# A helical minibinder against an actinomycete polyketide cyclase

The surface covered by the binder on this polyketide cyclase from Actinomycetes consisted of a helical stretch and several neighbouring loops. The helical part presented tryptophan, phenylalanine and methionine side chains alongside arginines and a lysine, while the loops added further nonpolar and basic residues.

Target sequence: MINYESSTYIARPAEEVFAYVADVRNDQHWHKDVKSATVTKGDGQLAVGTVFDVKGMVSGTEEIIAYEAPHKVVLRGGEMGKIVPTDIRTIEPVDGGVRFTRHIDIDADGFMGWMTNRMLGWATKRNAQFVENLKQVLERG

Starting binder, 70 residues: SRAVEELVKVFKEKGGFTDKEAERFARALNKAIKRNPGIEEKVAALKPLAEKDEDGLYMALLFFRVLVEQ

Modelled complex:
Amino acid sequence: MINYESSTYIARPAEEVFAYVADVRNDQHWHKDVKSATVTKGDGQLAVGTVFDVKGMVSGTEEIIAYEAPHKVVLRGGEMGKIVPTDIRTIEPVDGGVRFTRHIDIDADGFMGWMTNRMLGWATKRNAQFVENLKQVLERG
Amino acid sequence: SRAVEELVKVFKEKGGFTDKEAERFARALNKAIKRNPGIEEKVAALKPLAEKDEDGLYMALLFFRVLVEQ
Repeated sequence: MINYESSTYIARPAEEVFAYVADVRNDQHWHKDVKSATVTKGDGQLAVGTVFDVKGMVSGTEEIIAYEAPHKVVLRGGEMGKIVPTDIRTIEPVDGGVRFTRHIDIDADGFMGWMTNRMLGWATKRNAQFVENLKQVLERG
Repeated sequence: SRAVEELVKVFKEKGGFTDKEAERFARALNKAIKRNPGIEEKVAALKPLAEKDEDGLYMALLFFRVLVEQ
């Protein structure tokens, strides 16, 4: 099993941060690998079962599988040759803003354990940059 | 396989893989290609991705996992 997370403080209200990160169509503004996303299942009001078609470095789908405004949204990814990453985005109120955490779970077992330390270091560093970009985008506007 | 040898070299040089890690990486890829020769072209495509930067190394390793678990 591979998992990693990164957190940052964002000086914005929890509902503003949640609305932004729950809408995967915004990912292109803070996640450099995402070029665009469109809703392909659902009616545009975000809920469990909403599916986005995501275009970018790796194209695929993202499905909302948990939607707990304004604290938590969980996205299940697909289209990486049967690897199914789970993207868990959480928002914890703190004085003056929120702590935003992006936690990724990727199913891994067996011989993949020797690889985990390499992937965790790179994945965490990469994720920290994305989360920092999110902070910058939200605090500017 | 030539594609495997080239990809493993990138992970040793840029990814800091030890000889033992590189051997396991290569063995898994060669085994996957033996099961499904069509994978070799996909392995070759991972080299330029892995050479790009740390983001590329991460993505190439993620795709490696996909290929060997098929």

All structures and binding effects described here were predicted by computation, and none is an experimental result. Each variant was made from the working design, meaning the best one so far, and was compared with it. Mutations always refer to the binder.

1. The mutation Y58K, in helix 4, made the modelled interface deteriorate. It exchanged an aromatic ring for a flexible, positively charged chain. Neither the starting binder nor the variant could be placed reliably on the target, so no contacts could explain the difference. The starting sequence remained the working design.

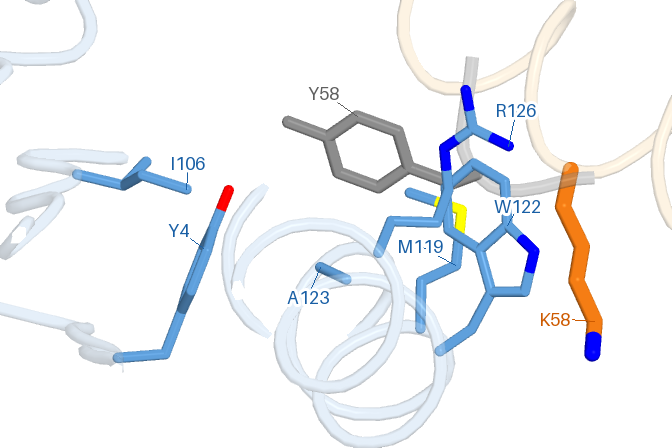
Y58K with target Y4, I106, M119, W122, A123 and R126, showing the old side chain in gray, the new one in orange and target residues in blue. The close-ups each come from a single predicted structure, whose polar contacts are dashed; the text goes by what most predictions agree on, which may be fewer bonds.

2. With L62V, also in helix 4, the modelled interface improved greatly. The binder now adopted a well-defined position, in which V62 rested against M57 in a target loop. Valine is as nonpolar in character as leucine but one carbon smaller, and its shorter reach may have let the helix settle against the target. L62V was carried forward.

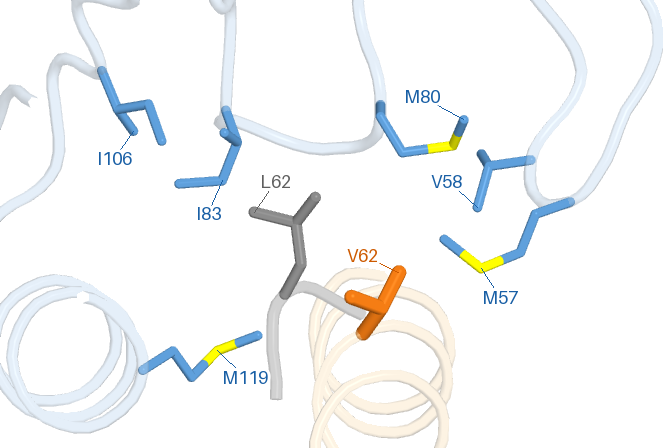
L62V with target M57, V58, M80, I83, I106 and M119.

3. R24Q, in helix 2, led to a deterioration of the modelled interface. The arginine had lain against target F111 and W114. Glutamine kept the contact with W114 and formed a hydrogen bond to it, but no longer reached F111. Elsewhere, binder F63 met target V58, while binder V62 left target M57. Covering both rings with a long side chain appeared to be worth more than the new hydrogen bond.

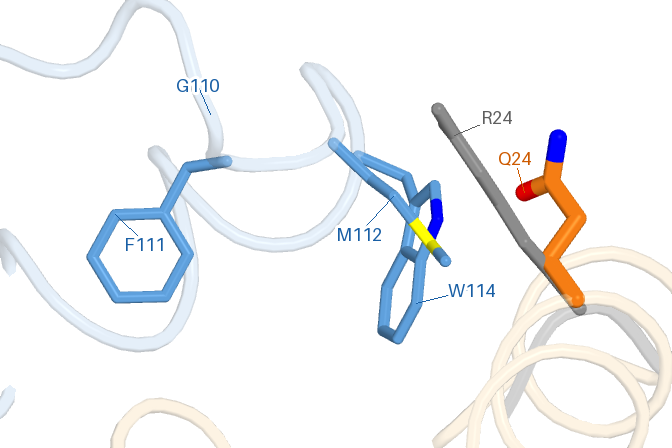
R24Q with target G110, F111, M112 and W114.

4. After F64V, in helix 4, the modelled interface deteriorated. Phenylalanine had touched target F111 and M115, whereas valine made no lasting contact with the target, and binder V62 again parted from target M57. In this version of the binder, the smaller side chain probably left the nonpolar patch poorly covered. The working design kept F64.

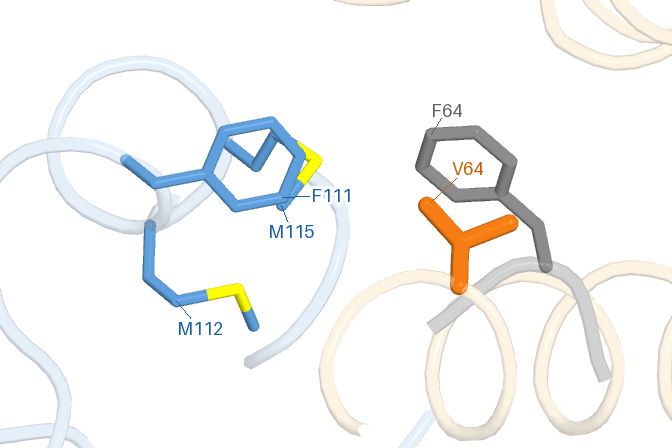
F64V with target F111, M112 and M115.

5. V62M gave a poorer modelled interface. Methionine retained the valine's contact with target M57 and extended to M119, but the neighbouring binder residue F63 lost its own contact with M57. Together with the earlier result for leucine, this suggested that the site suited a compact side chain better than a longer one. V62 stayed.

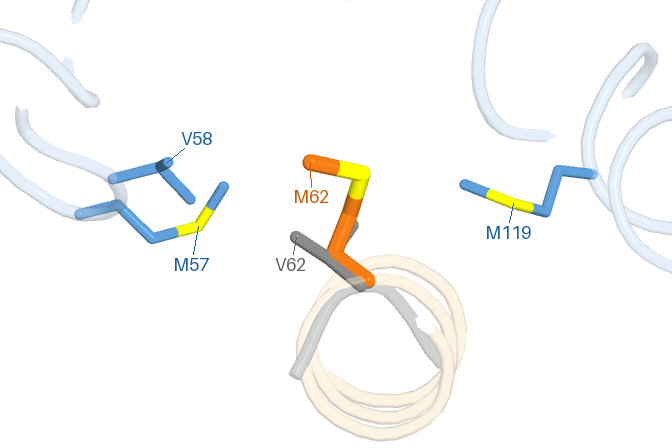
V62M with target M57, V58 and M119.

6. When E21L was introduced in helix 2, the modelled interface deteriorated sharply. Glutamate had rested on target W114 and formed a salt bridge with R118, but with leucine the binder had no dependable placement. Leucine can lie against a ring but cannot pair with an arginine's charge, so the missing salt bridge was a likely cause.

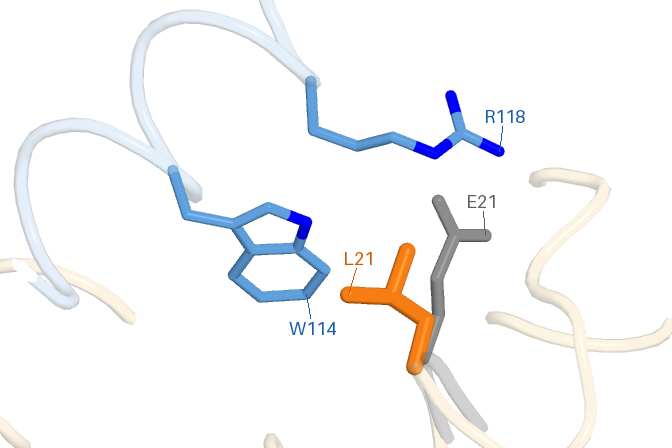
E21L, overlaid on the earlier design's pose, with target W114 and R118.

7. The mutation F64W caused the modelled interface to deteriorate. Tryptophan preserved the phenylalanine's contacts with target F111 and M115 and added M112, so the contacts alone did not account for the result. The larger ring may have been awkward to accommodate, and the variant was set aside.

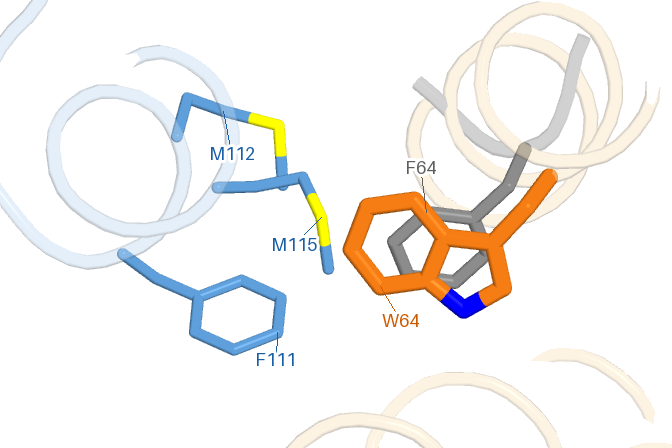
F64W with target F111, M112 and M115.

8. F25I, in helix 2, brought a large improvement in the modelled interface. Phenylalanine had touched only target M115, while isoleucine met both W114 and M115. Binder F17 also gained target M115 and W122, and binder R65 formed a hydrogen bond to target T116, although binder L61 lost M115. The spread of these changes suggested that the smaller, branched side chain let the whole binding face sit better. F25I joined L62V in the working design.

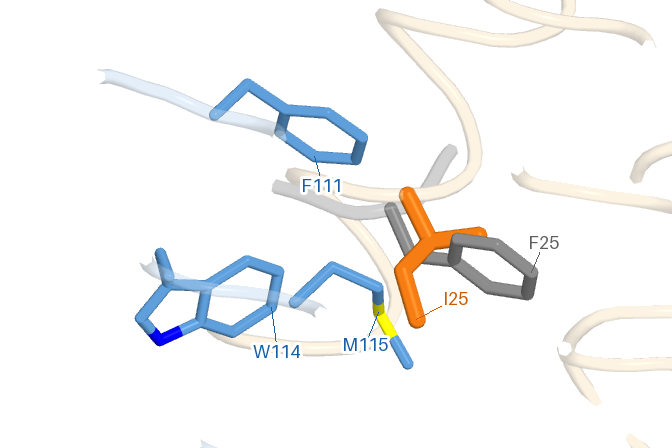
F25I with target F111, W114 and M115.

9. With L61K, in helix 4, the modelled interface deteriorated severely. Leucine had been seated against target M119 and W122, and the variant could no longer be positioned with confidence. A lysine between these side chains would probably have to shed water without finding a counter-charge, which is usually costly.

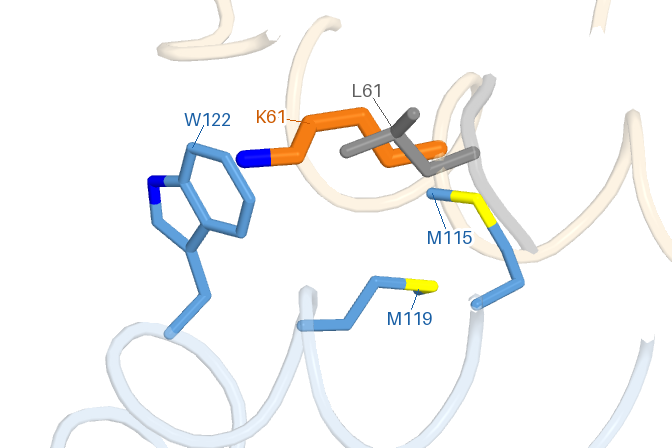
L61K, overlaid on the earlier design's pose, with target M115, M119 and W122.

10. F17Y, in a binder loop, left the modelled interface worse. Phenylalanine had contacted target M115, R118 and W122, and tyrosine kept M115 and R118 only. The backbone hydrogen bond from binder G16 to target R118 also disappeared, though binder L61 regained target M115. Making room for the added hydroxyl may have displaced the loop. F17 was retained.

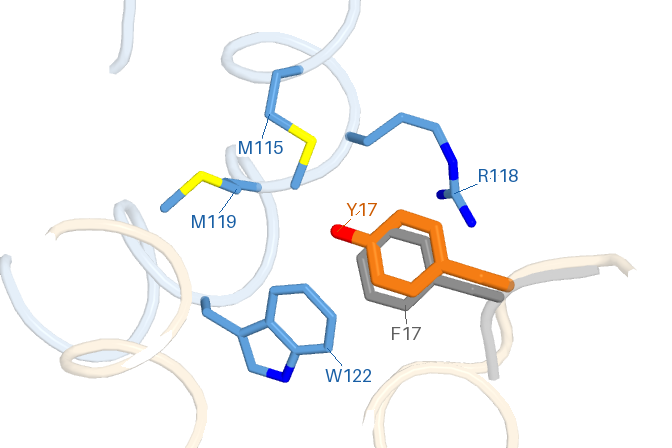
F17Y with target M115, R118, M119 and W122.

11. After E69Q, near the end of helix 4, the modelled interface was essentially unchanged. Like glutamate, glutamine lay against target G81, K82 and M112 and formed a hydrogen bond to the backbone of K82. The negative charge thus seemed to matter little, despite the nearby lysine. The mutation was not adopted.

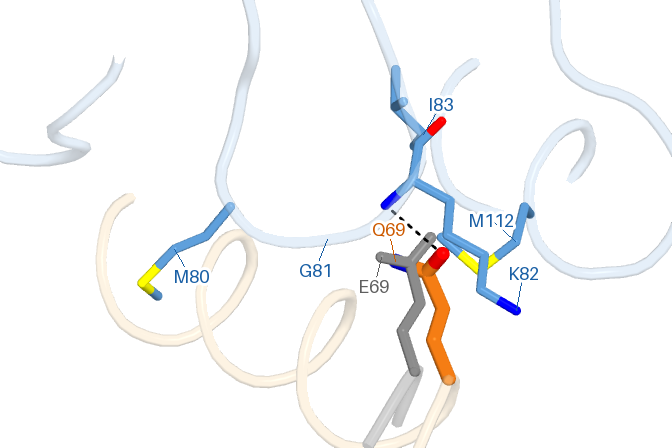
E69Q with target M80, G81, K82, I83 and M112.

12. R65N, in helix 4, made little difference to the modelled interface. Arginine had stretched across target I83, M112, M115 and M119 and hydrogen-bonded to T116, whereas the shorter asparagine reached only M112 and M115. Binder V62 also lost target M57, and binder E69 lost its hydrogen bond to target K82. Why these losses cost so little was unclear. R65 remained in place.

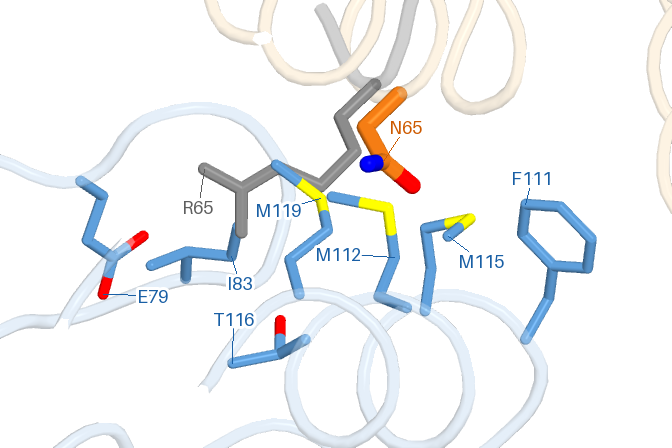
R65N with target E79, I83, F111, M112, M115, T116 and M119.

13. L57F and Y58A were made together in helix 4, and the modelled interface deteriorated greatly. Binder L57 had touched target W122, and binder Y58 had spanned target M119, W122, A123 and R126. The variant had no reliable binding position. Removing the broad tyrosine ring was a plausible cause, but crowding by the new phenylalanine could not be excluded.

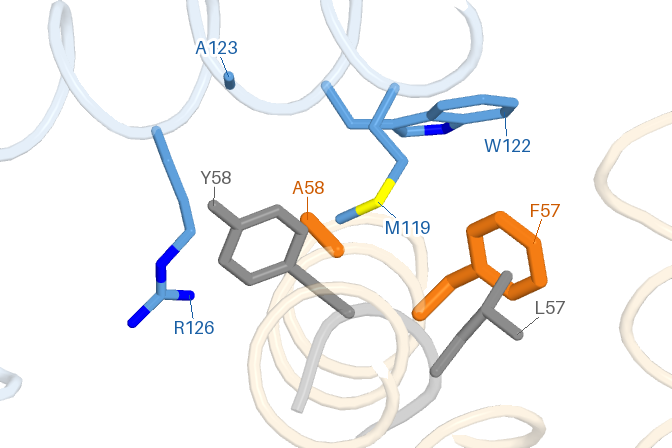
L57F and Y58A with target M119, W122, A123 and R126.

14. M59E and F64V were combined in helix 4, and the modelled interface improved. Glutamate lay against target M57 as methionine had, while valine kept target M115 and gave up F111. Binder I25 picked up target F111 and binder L61 regained M115, whereas binder F17 and F63 lost target M115 and M57, respectively. F64V alone had been unfavorable, but that was before F25I, which may have made the large ring dispensable. An added negative charge might also have suited the basic residues of the site. Neither mutation could be credited separately, and both entered the working design.

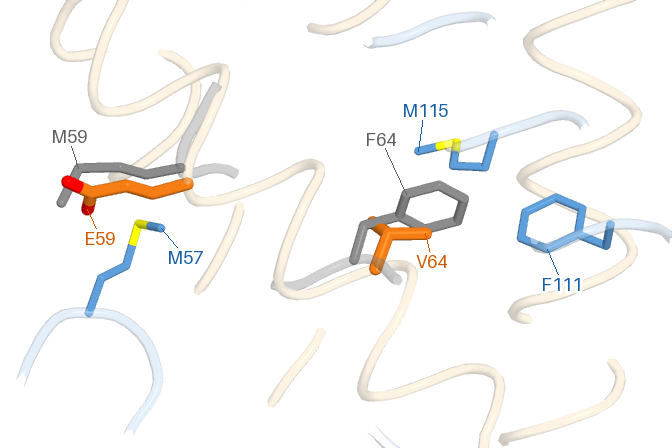
M59E and F64V with target M57, F111 and M115.

15. With A28I, in helix 2, the modelled interface held about level. Alanine already touched target F111, and isoleucine found no further partner. The position appeared to tolerate extra nonpolar bulk without profiting from it, and the working design kept alanine.

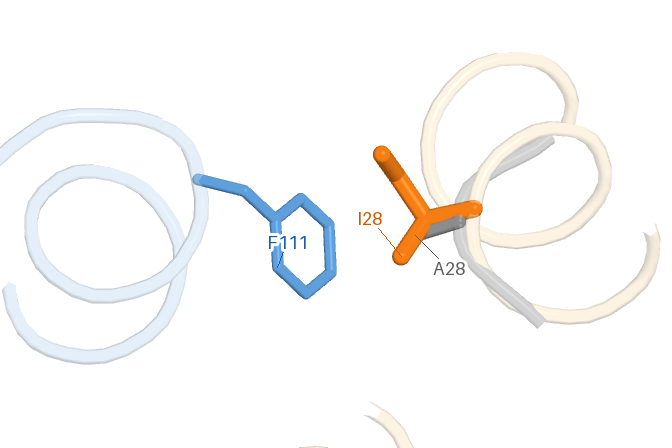
A28I with target F111.

16. The pair D55I and R65V, in helix 4, produced a steep deterioration in the modelled interface. Aspartate had formed salt bridges with target K32 and R126, whereas isoleucine only grazed R126. Valine at position 65 kept target M112 and M115 but lost I83, M119 and the hydrogen bond to T116, while binder V64 gained target F111. Since position 65 had tolerated similar losses with asparagine, the broken salt bridges were the likelier cause, although the two mutations were not tested apart.

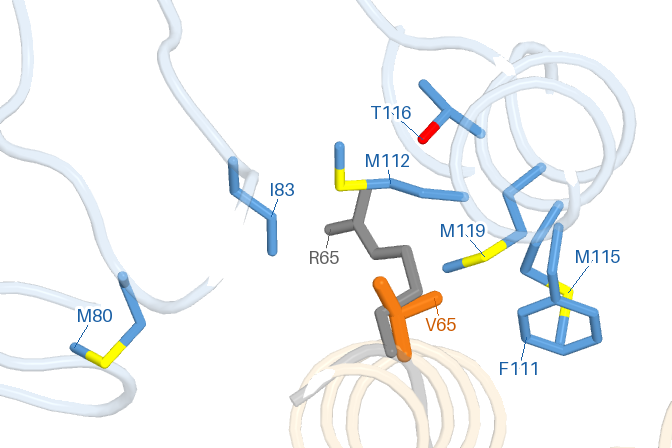
R65V with target M80, I83, F111, M112, M115, T116 and M119.

17. Following E21Y, the modelled interface deteriorated markedly. Tyrosine still lay against target W114 but lost the glutamate's contact and salt bridge with R118. Binder G16 also lost its backbone hydrogen bond to that arginine, and binder L57 left target W122. An aliphatic and an aromatic replacement had now both fared badly, which pointed to the negative charge as the important feature of E21.

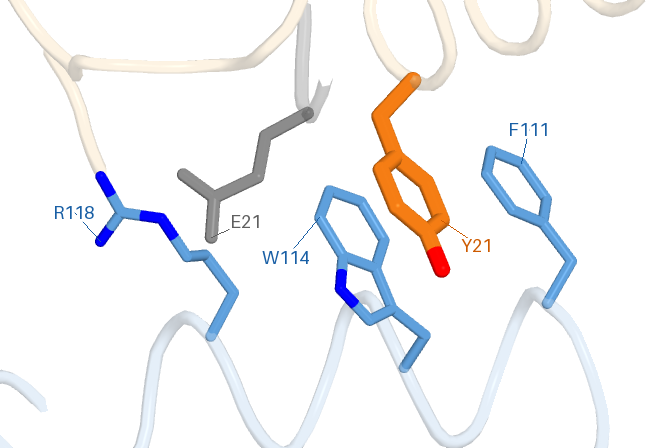
E21Y with target F111, W114 and R118.

18. R65M left the modelled interface much as it was. Methionine reproduced the arginine's contacts with target I83, M112, M115 and M119 without the hydrogen bond to T116, and binder V64 gained target F111. As with asparagine, neither the charge nor that hydrogen bond seemed essential. The working design was unchanged.

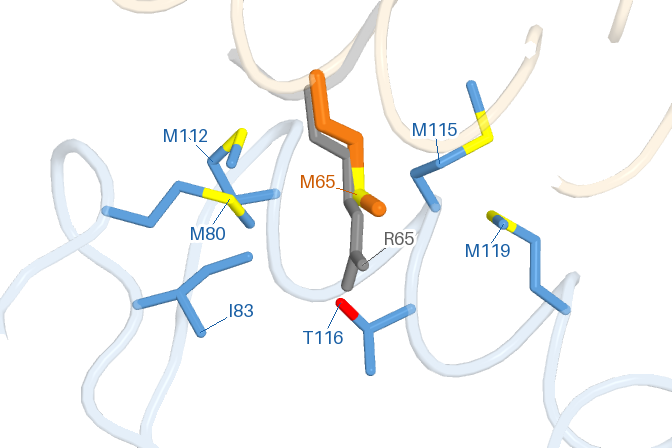
R65M with target M80, I83, M112, M115, T116 and M119.

19. When A28L in helix 2 was paired with E54L in helix 4, the modelled interface deteriorated greatly. L28 touched target F111, as alanine had. Binder E54 had lain against target W122 and formed a salt bridge with K125, but leucine there made no persistent contact. Binder E21, V64 and E69 also lost close packing with target R118, M115 and G81, respectively. The earlier tolerance of A28I made E54L the more probable cause, though leucine at position 28 need not behave like isoleucine.

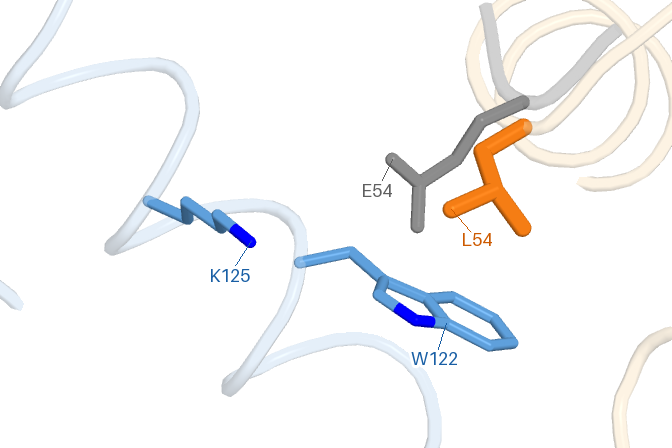
E54L with target W122 and K125.

The best design overall was variant 14, which carried F25I, M59E, L62V and F64V. Its modelled interface was far better than that of the starting binder and was predicted with confidence.

Final sequence: SRAVEELVKVFKEKGGFTDKEAERIARALNKAIKRNPGIEEKVAALKPLAEKDEDGLYEALVFVRVLVEQ

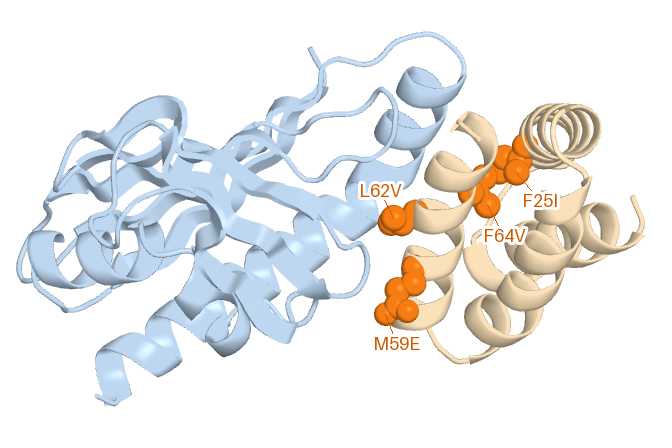
The whole final complex, with the target in pale blue, the binder in pale orange and the side chains that differ from the start as orange spheres.

On this target, the predictions favored a closely fitted nonpolar centre bordered by acidic residues. In the centre, binder I25 covered target F111, W114 and M115, binder L61 covered M115, M119 and W122, and binder V62 met M57. Compact, branched side chains at positions 25 and 62 gave the largest gains. The predictions also favored keeping phenylalanine at 17, a long arginine at 24 across the target's aromatic rings, and the pair L57 and Y58 beside target W122.

At the border, the preferred design paired binder E21 with target R118, binder E54 with target K125, and binder D55 with target K32 and R126. The case for an acid was strongest at position 21, since the others were changed only in double mutants. E59 and V64 were favored as a pair, in a binder that already had I25. Positions 28, 65 and 69 accepted the single mutations tried, with no clear gain.

The predictions argued against replacing those bordering acids with nonpolar residues, placing a lysine at 61, or using bulkier side chains at 17, 25, 62 and 64. A side chain that reached more target residues did not necessarily give a better modelled interface.